The target was the HicB-like antitoxin of toxin-antitoxin system domain-containing protein.

Target sequence: MRQYKIIVEKHPDGYVAYPLGLKGIVVGQGDTYDEALSDVKSAIRFHIESFGEDILETEPPILEVFVAETKI

Starting antibody Fv, numbered sequentially along each chain: VH: QVQLVQSGAEVKKPGSSVKVSCKASGGSFIKFYIHWVRQAPGQGLEWIGRISPDSGYTNYNQKFKGRATITADKSTSTAYMELSSLRSEDTAVYYCARSELGDEYARFYWGQGTLVTVSS VL: QIQLTQSPSSLSASVGDRVTITCSASSSVESIYWYQQKPGKAPKAWIYYTSNLESGVPSRFSGSGSGTDYTLTISSLQPEDFATYYCQQTYLVRLTFGGGTKVEIK

Folding the sequences together gives this model.
């Protein structure tokens, strides 16, 4: 079972979740963190069932993710 | 393609409830969000809410203040919308519509609609 | 909550006319979807993700826009194009529809 790195964003009116490092765009949404996370897991599962795991590209894995704030 | 077939027209008294069904055929039901949208006579489209049949999570338009209840039965591939405490303003055609779960091009394919008439 | 304002609410045009319908969002959105509805029928998907025509939609239809301002254009109006057109957007889990634009024969 493959692990996926998921970003969950809190927005004023809900949550958006999406996997990092994948080609093809799948998005989960919800009114809560848990709903959005559950939704993106379903989205990934159904995407794989439809197109196979081969769509998950053989790109090098993302080792770490950092969030930084800067001014230009 | 997955087709959505809705239950037949209903006539209801004010204060009662109505439960409209939406059956999916021709493919997998759990790969979709199922939405409910209504249209009063001569008016525009109004979103009521949605369900993810896979997870059971629901989301509602705040306007319906807990009057609407959306459910899904995975074993029969059927979604339901129940609207309680009916008023004459609830007279409308009620549509179910599907959108693909996780699809960035979230577009709708609609059922045929169910007329609900609320009159004394 | 994002509101969509369609303009005009109705229009009367002749066959062959160029018709433009606008959809303005109260705040920036990523894309707009368009639906065609004829009397007594369910809405039909028409244009998705701002500019992509649904299968079977004639090439005289086009969609464009970004941010808050979007349009549906019919380059040369045909008799079968008389309908009401709705714009729609999704913000998170919630849907919003425009009020509709009714296109009638002059």
């Amino acid at each position: 079972m493959r692990q996926y790195k998921i970003i969950v964003e809190k927005h004023p009116d809900g949550y958006v979740a999406y996997p990092l490092g994948l080609k093809g765009i799948v998005v989960g949404q919800g009114d809560t963190y848990d709903e959005a996370l559950s939704d993106v897991k379903s989205a990934i599962r159904f995407h794989i069932e439809s197109f196979g795991e081969d769509i998950l590209e053989t790109e090098p894995p993302i080792l770490e993710v950092f969030v930084a704030e800067t001014k230009i | 393609q997955v087709q959505l077939v809705q239950s037949g027209a209903e006539v209801k008294k004010p204060g009662s409830s109505v439960k409209v069904s939406c059956k999916a055929s021709g493919g997998s039901f759990i790969k979709f969000y199922i939405h409910w949208v209504r249209q009063a006579p001569g008016q525009g489209l109004e979103w009521i809410g949605r369900i993810s049949p896979d997870s059971g999570y629901t989301n509602y338009n705040q306007k319906f203040k807990g009057r609407a209840t959306i459910t899904a039965d995975k074993s029969t591939s059927t979604a339901y919308m129940e609207l309680s405490s009916l008023r004459s303003e609830d007279t409308a055609v009620y549509y179910c519509a599907r959108s693909e779960l996780g699809d960035e091009y979230a577009r709708f394919y609609w059922g045929q609609g169910t007329l609900v008439t609320v009159s004394s | 909550q994002i509101q969509l304002t369609q303009s005009p609410s109705s229009l009367s045009a002749s066959v062959g006319d160029r018709v433009t319908i606008t959809c303005s969002a109260s705040s920036s959105v990523e894309s707009i979807y368009w639906y065609q509805q004829k009397p007594g029928k369910a809405p039909k998907a028409w244009i998705y993700y701002t500019s992509n025509l649904e299968s079977g939609v004639p090439s005289r239809f086009s969609g464009s826009g970004s941010g808050t301002d979007y349009t549906l254009t019919i380059s040369s109006l045909q008799p079968e194009d008389f309908a009401t057109y709705y714009c729609q957007q999704t913000y998170l889990v919630r849907l919003t529809f425009g009020g509709g634009t009714k296109v009638e024969i002059k």

None of these binders was made or assayed, so all structures and binding effects are computed predictions.

## Candidate 1: VL R94N

The mutation VL R94N replaced a CDR-L3 arginine that formed a salt bridge with target D31. Predicted binding was weaker, and the starting design remained the running best. The asparagine only grazed target D13, and VL L92 lost its packing against target G14. A shorter, neutral side chain probably could not replace the charge pair.

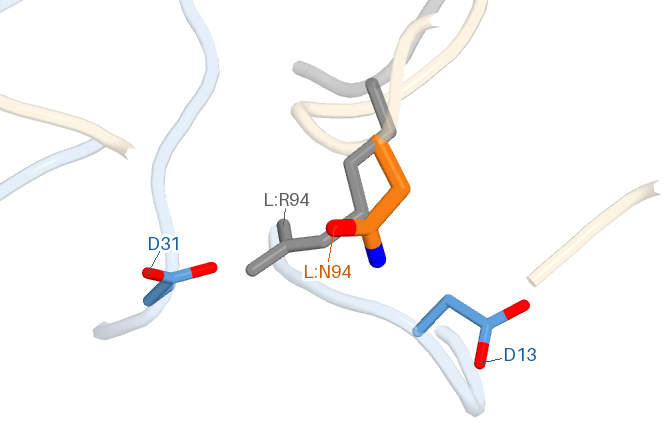
VL R94N with target D13 and D31, showing the old side chain in gray, the new one in orange and target residues in blue. Dashes in these pictures mark polar contacts in a single prediction; only those that persist from model to model count as bonds in the text.

## Candidate 2: VH S52G

In CDR-H2, VH S52G changed a serine that lightly touched target D39. The candidate was predicted to bind more weakly and was dropped. Glycine made no consistent target contact, and removing the side chain may have left a small gap or loosened the loop.

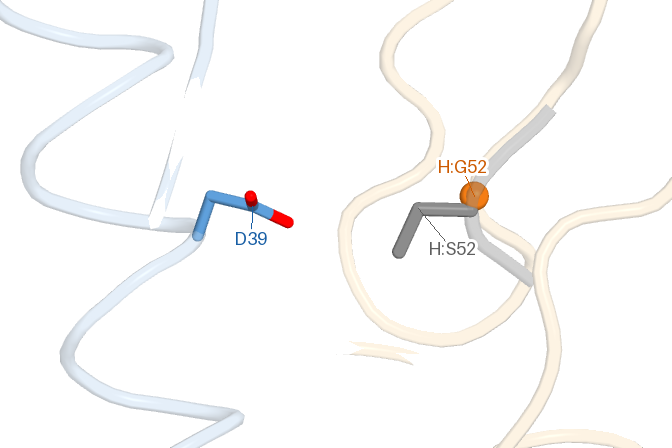
VH S52G beside target D39.

## Candidate 3: VH G102I

VH G102I placed isoleucine at a CDR-H3 glycine that brushed target I25, V26, V27 and A43. Predicted binding was far weaker, so glycine stayed. The complex could not be modelled reliably, but a plausible inference was that the loop lay too close to the target to admit a branched side chain.

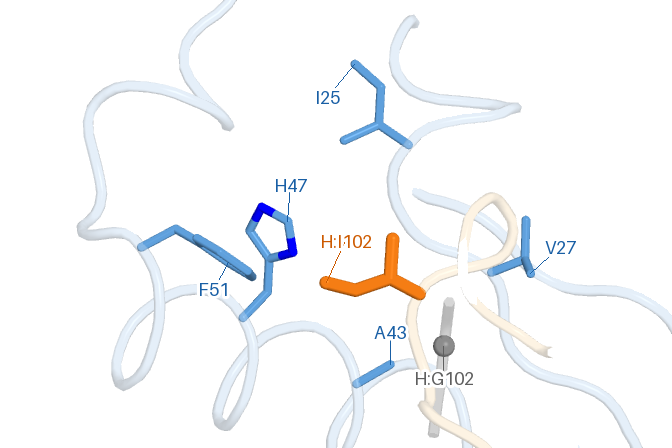
VH G102I with target I25, V27, A43, H47 and F51.

## Candidate 4: VL T90K

VL T90K altered a CDR-L3 threonine with no persistent target contact. Predicted binding became stronger, making this candidate the running best. The lysine had no stable partner on the target either, so direct contacts did not explain the gain.

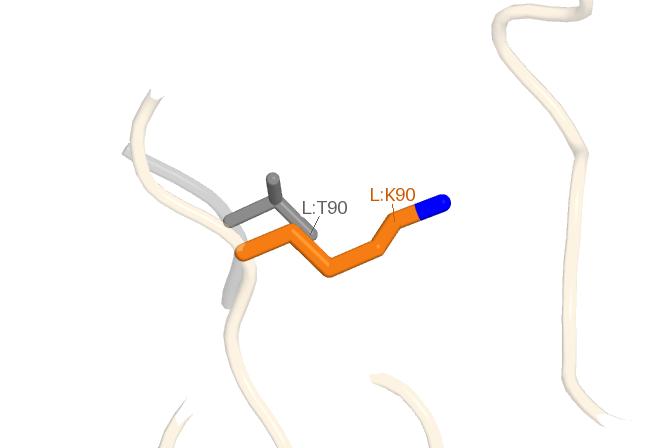
VL T90K, with no target residue near enough to be drawn.

## Candidate 5: VH S28N

The CDR-H1 serine replaced in VH S28N did not consistently touch the target. Predicted binding was essentially unchanged, and the mutation was not kept. Asparagine made only glancing contact with target E49, presumably too peripheral to matter.

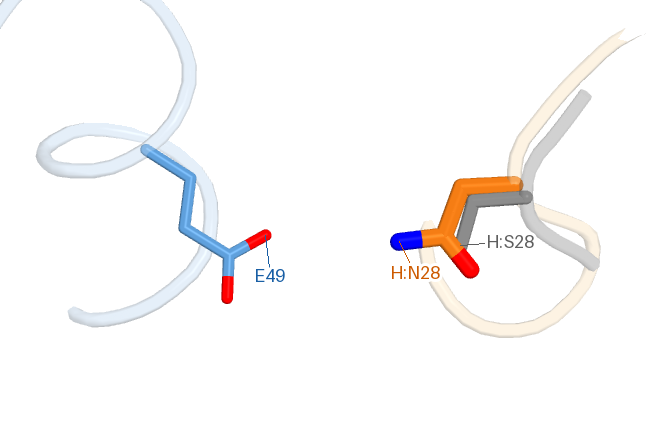
VH S28N near target E49.

## Candidate 6: VH K31Y

VH K31Y substituted tyrosine for a CDR-H1 lysine that rested against target F46. The candidate roughly matched the running best in predicted binding and was set aside. Tyrosine packed against target F46 and E49 and hydrogen-bonded to E49. The lysine's aliphatic stem may already have supplied the useful packing.

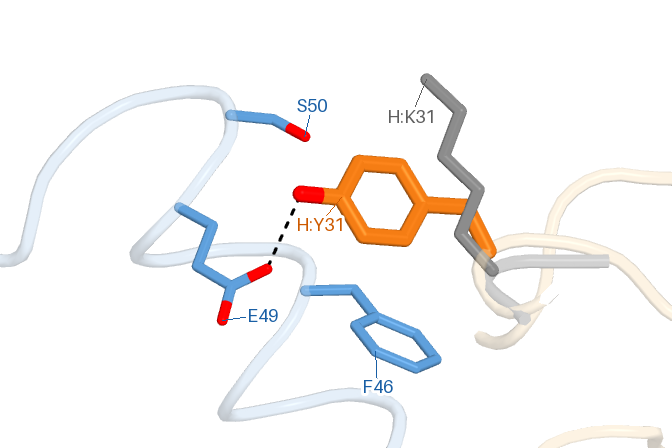
VH K31Y with target F46, E49 and S50.

## Candidate 7: VH D54H

VH D54H changed a CDR-H2 aspartate that engaged a target helix through a hydrogen bond to S42, a salt bridge with R45 and packing against F46. Much weaker predicted binding ruled the candidate out. No dependable bound arrangement emerged. Histidine, being larger and lacking a negative charge, was probably a poor partner for target R45.

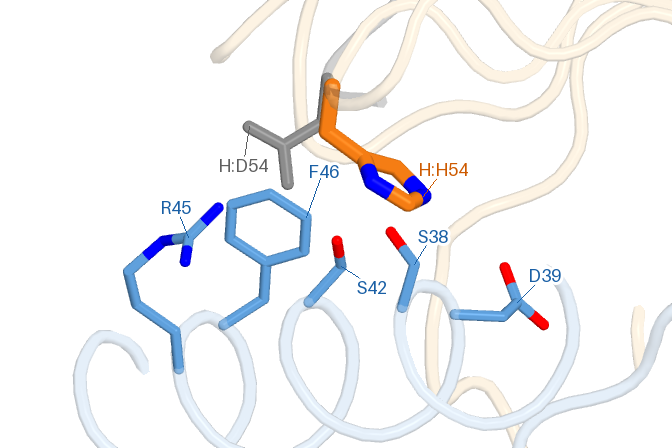
VH D54H laid onto the earlier design's pose, with target S38, D39, S42, R45 and F46.

## Candidate 8: VL R94L

VL R94L put leucine in place of the arginine paired with target D31. Predicted binding weakened sharply, and arginine was retained. Leucine made only marginal contact with target D13, while VL L92 gained packing against target H11 and V16. That packing apparently could not compensate for the lost salt bridge.

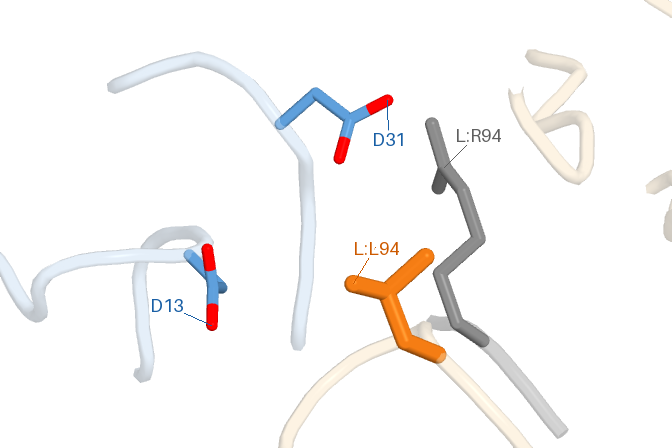
VL R94L with target D13 and D31.

## Candidate 9: VL Y91Q

In CDR-L3, VL Y91Q replaced a tyrosine lying against target D13. There was little change in predicted binding, and the running best stood. Ring packing gave way to a backbone hydrogen bond with target Q29, suggesting either an even trade or a modest role for the ring.

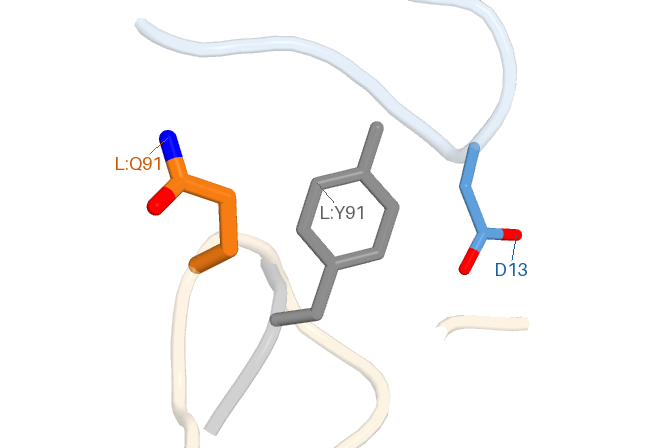
VL Y91Q beside target D13.

## Candidate 10: VH Y57R

VH Y57R introduced arginine where a CDR-H2 tyrosine packed against target E35. Predicted binding was weaker, and the mutation was discarded. Yet the arginine packed against target E35 and D39, hydrogen-bonded to S38 and formed a salt bridge with D39. These contacts did not account for the loss, although ordering and desolvating a flexible, charged side chain may have cost more than they returned.

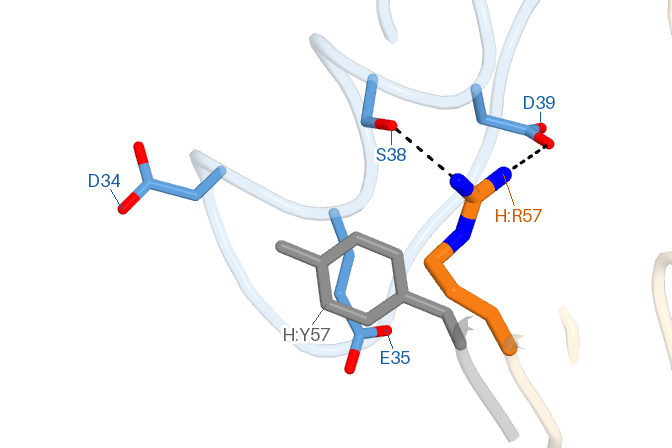
VH Y57R with target D34, E35, S38 and D39.

## Candidate 11: VH S52T

VH S52T added a methyl group to a serine that, in the running best, had no sustained target contact. The candidate showed stronger predicted binding and became the running best, carrying VL T90K with it. Threonine only brushed target D39, so its branched side chain may have helped by filling a little space or steadying CDR-H2. Either would fit the loss seen with glycine.

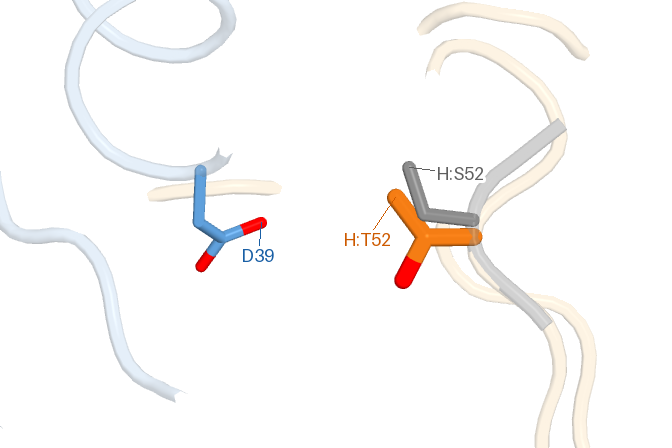
VH S52T beside target D39.

## Candidate 12: VH E104I

The CDR-H3 glutamate changed in VH E104I packed against target V27. Predicted binding stayed about level, and isoleucine was not adopted. It kept that contact and also reached target G24, which suggested that a more hydrophobic side chain was not in itself enough here.

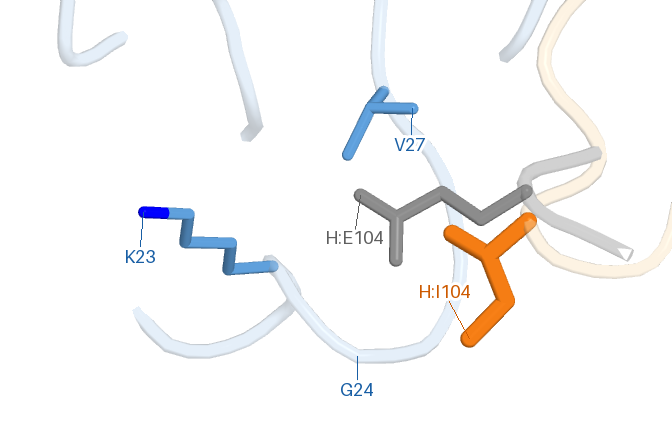
VH E104I with target K23, G24 and V27.

## Candidate 13: VH Y33Q

VH Y33Q replaced a CDR-H1 tyrosine that both packed against and hydrogen-bonded to target D39. The mutation weakened predicted binding and was not carried forward. Glutamine scarcely reached target D39, probably because it lacked the ring's length and rigidity. Elsewhere, VL E30 gained a salt bridge with target K23, and VL K90 and Y91 gained backbone hydrogen bonds to target Q29, without offsetting the loss.

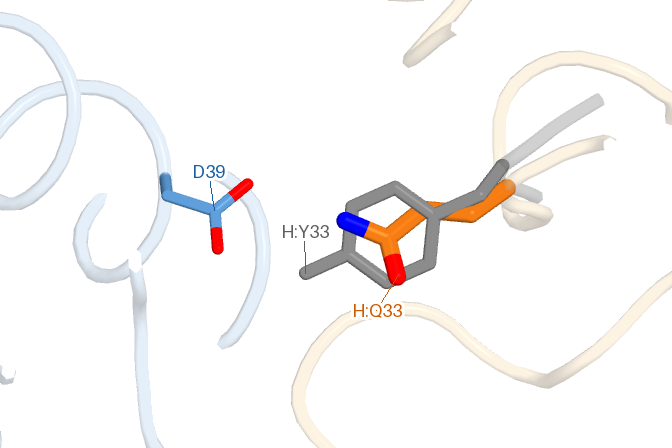
VH Y33Q beside target D39.

## Candidate 14: VL R94T

With VL R94T, threonine took the place of the arginine that bridged to target D31. Predicted binding was much weaker, leaving the running best as it was. Threonine held no stable target contact. Asparagine, leucine and threonine had all removed the salt bridge and all fared worse, pointing to a need for arginine's reach and charge.

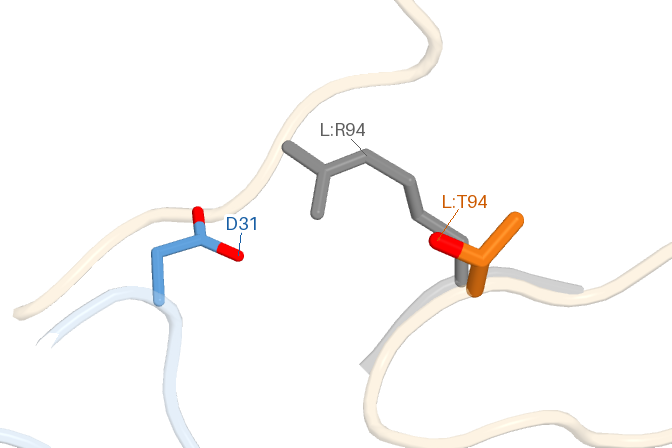
VL R94T near target D31.

## Candidate 15: VH G102F

VH G102F changed a glycine whose backbone, in the running best, hydrogen-bonded to the backbone of target V27. The candidate was predicted to bind far more weakly and was rejected. Phenylalanine packed against target A43, F46 and H47, but the hydrogen bond was gone. As with isoleucine, added bulk probably kept CDR-H3 from lying close to the target.

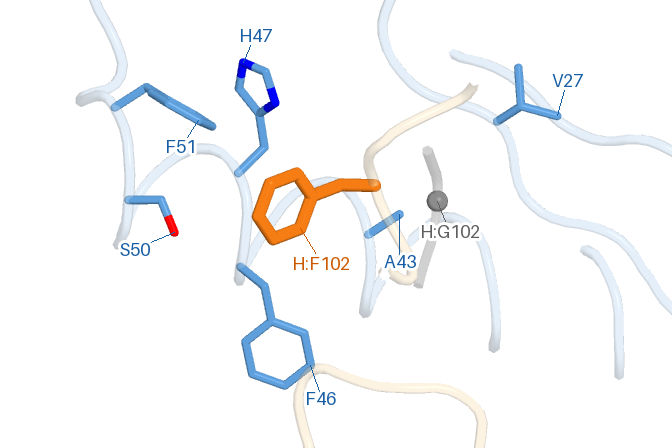
VH G102F with target V27, A43, F46, H47, S50 and F51.

## Candidate 16: VH E104P

VH E104P substituted proline for the glutamate resting on target V27. Predicted binding strengthened, and this candidate took over as the running best. Proline packed against target G24, I25 and V27. Because isoleucine had also removed the charge without benefit, the gain more likely came from the ring's fit against this target loop or its restraint of the CDR-H3 backbone.

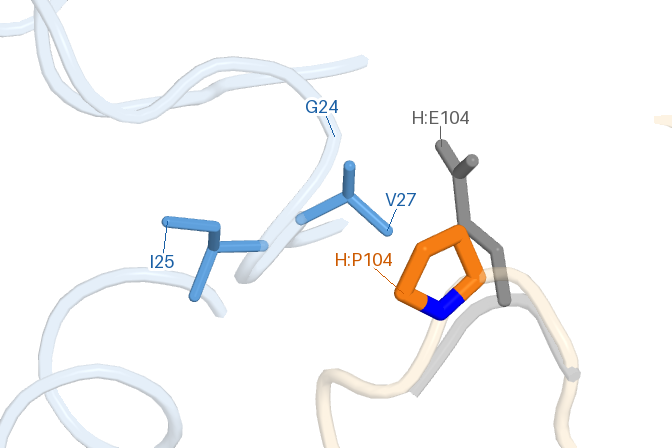
VH E104P with target G24, I25 and V27.

## Candidate 17: VL L92H

VL L92H replaced a CDR-L3 leucine nestled against target H11, D13 and G14. Predicted binding hardly moved, and leucine was kept. Histidine still packed against target H11 and D13, though not G14, suggesting that this patch tolerated a more polar residue of similar size.

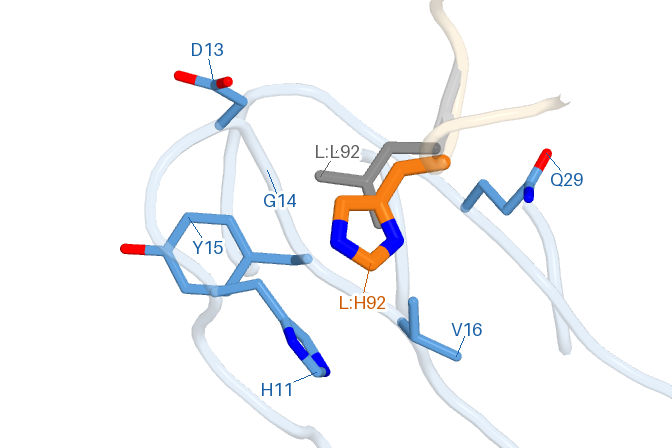
VL L92H with target H11, D13, G14, Y15, V16 and Q29.

## The best design and what the predictions favored

The best design combined VL T90K, VH S52T and VH E104P, and its predicted binding was far stronger than that of the starting Fv. Its interface was modelled with confidence.

Best design: VH: QVQLVQSGAEVKKPGSSVKVSCKASGGSFIKFYIHWVRQAPGQGLEWIGRITPDSGYTNYNQKFKGRATITADKSTSTAYMELSSLRSEDTAVYYCARSELGDPYARFYWGQGTLVTVSS VL: QIQLTQSPSSLSASVGDRVTITCSASSSVESIYWYQQKPGKAPKAWIYYTSNLESGVPSRFSGSGSGTDYTLTISSLQPEDFATYYCQQKYLVRLTFGGGTKVEIK

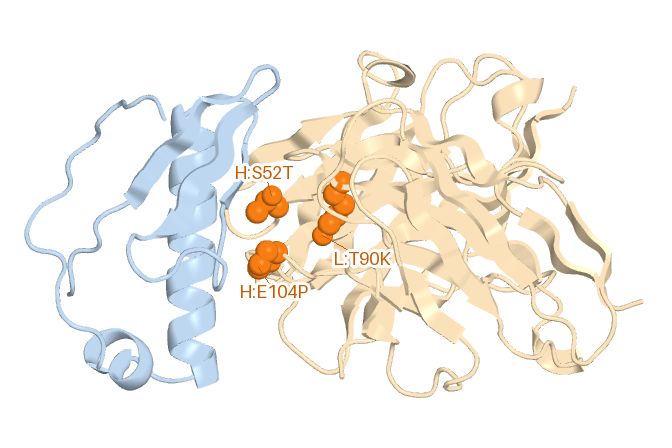
The whole complex, with the target in pale blue, the binder in pale orange and side chains that differ from the start as orange spheres.

Along the target helix, the predictions favored tyrosines at VH 33 and VH 57, facing target D39 and E35, and aspartate at VH 54, facing target S42 and R45. VH I30, K31 and L101 packed around target F46, and VH N59 hydrogen-bonded to target D31 and E35, although of these four only VH K31 was varied. At the target loop from G24 to V27, the preference was for glycine at VH 102, permitting a backbone hydrogen bond, and proline at VH 104.

In CDR-L3, the predictions called for arginine at VL 94 opposite target D31, while the packing positions VL 91 and VL 92 each tolerated a polar replacement. Lysine at VL 90 and threonine at VH 52 were favored despite little or no direct contact. The changes to avoid were bulk at VH 102, loss of the charge pairs at VH 54 and VL 94, and exchange of the two helix-facing tyrosines for flexible polar side chains, even when new contacts appeared.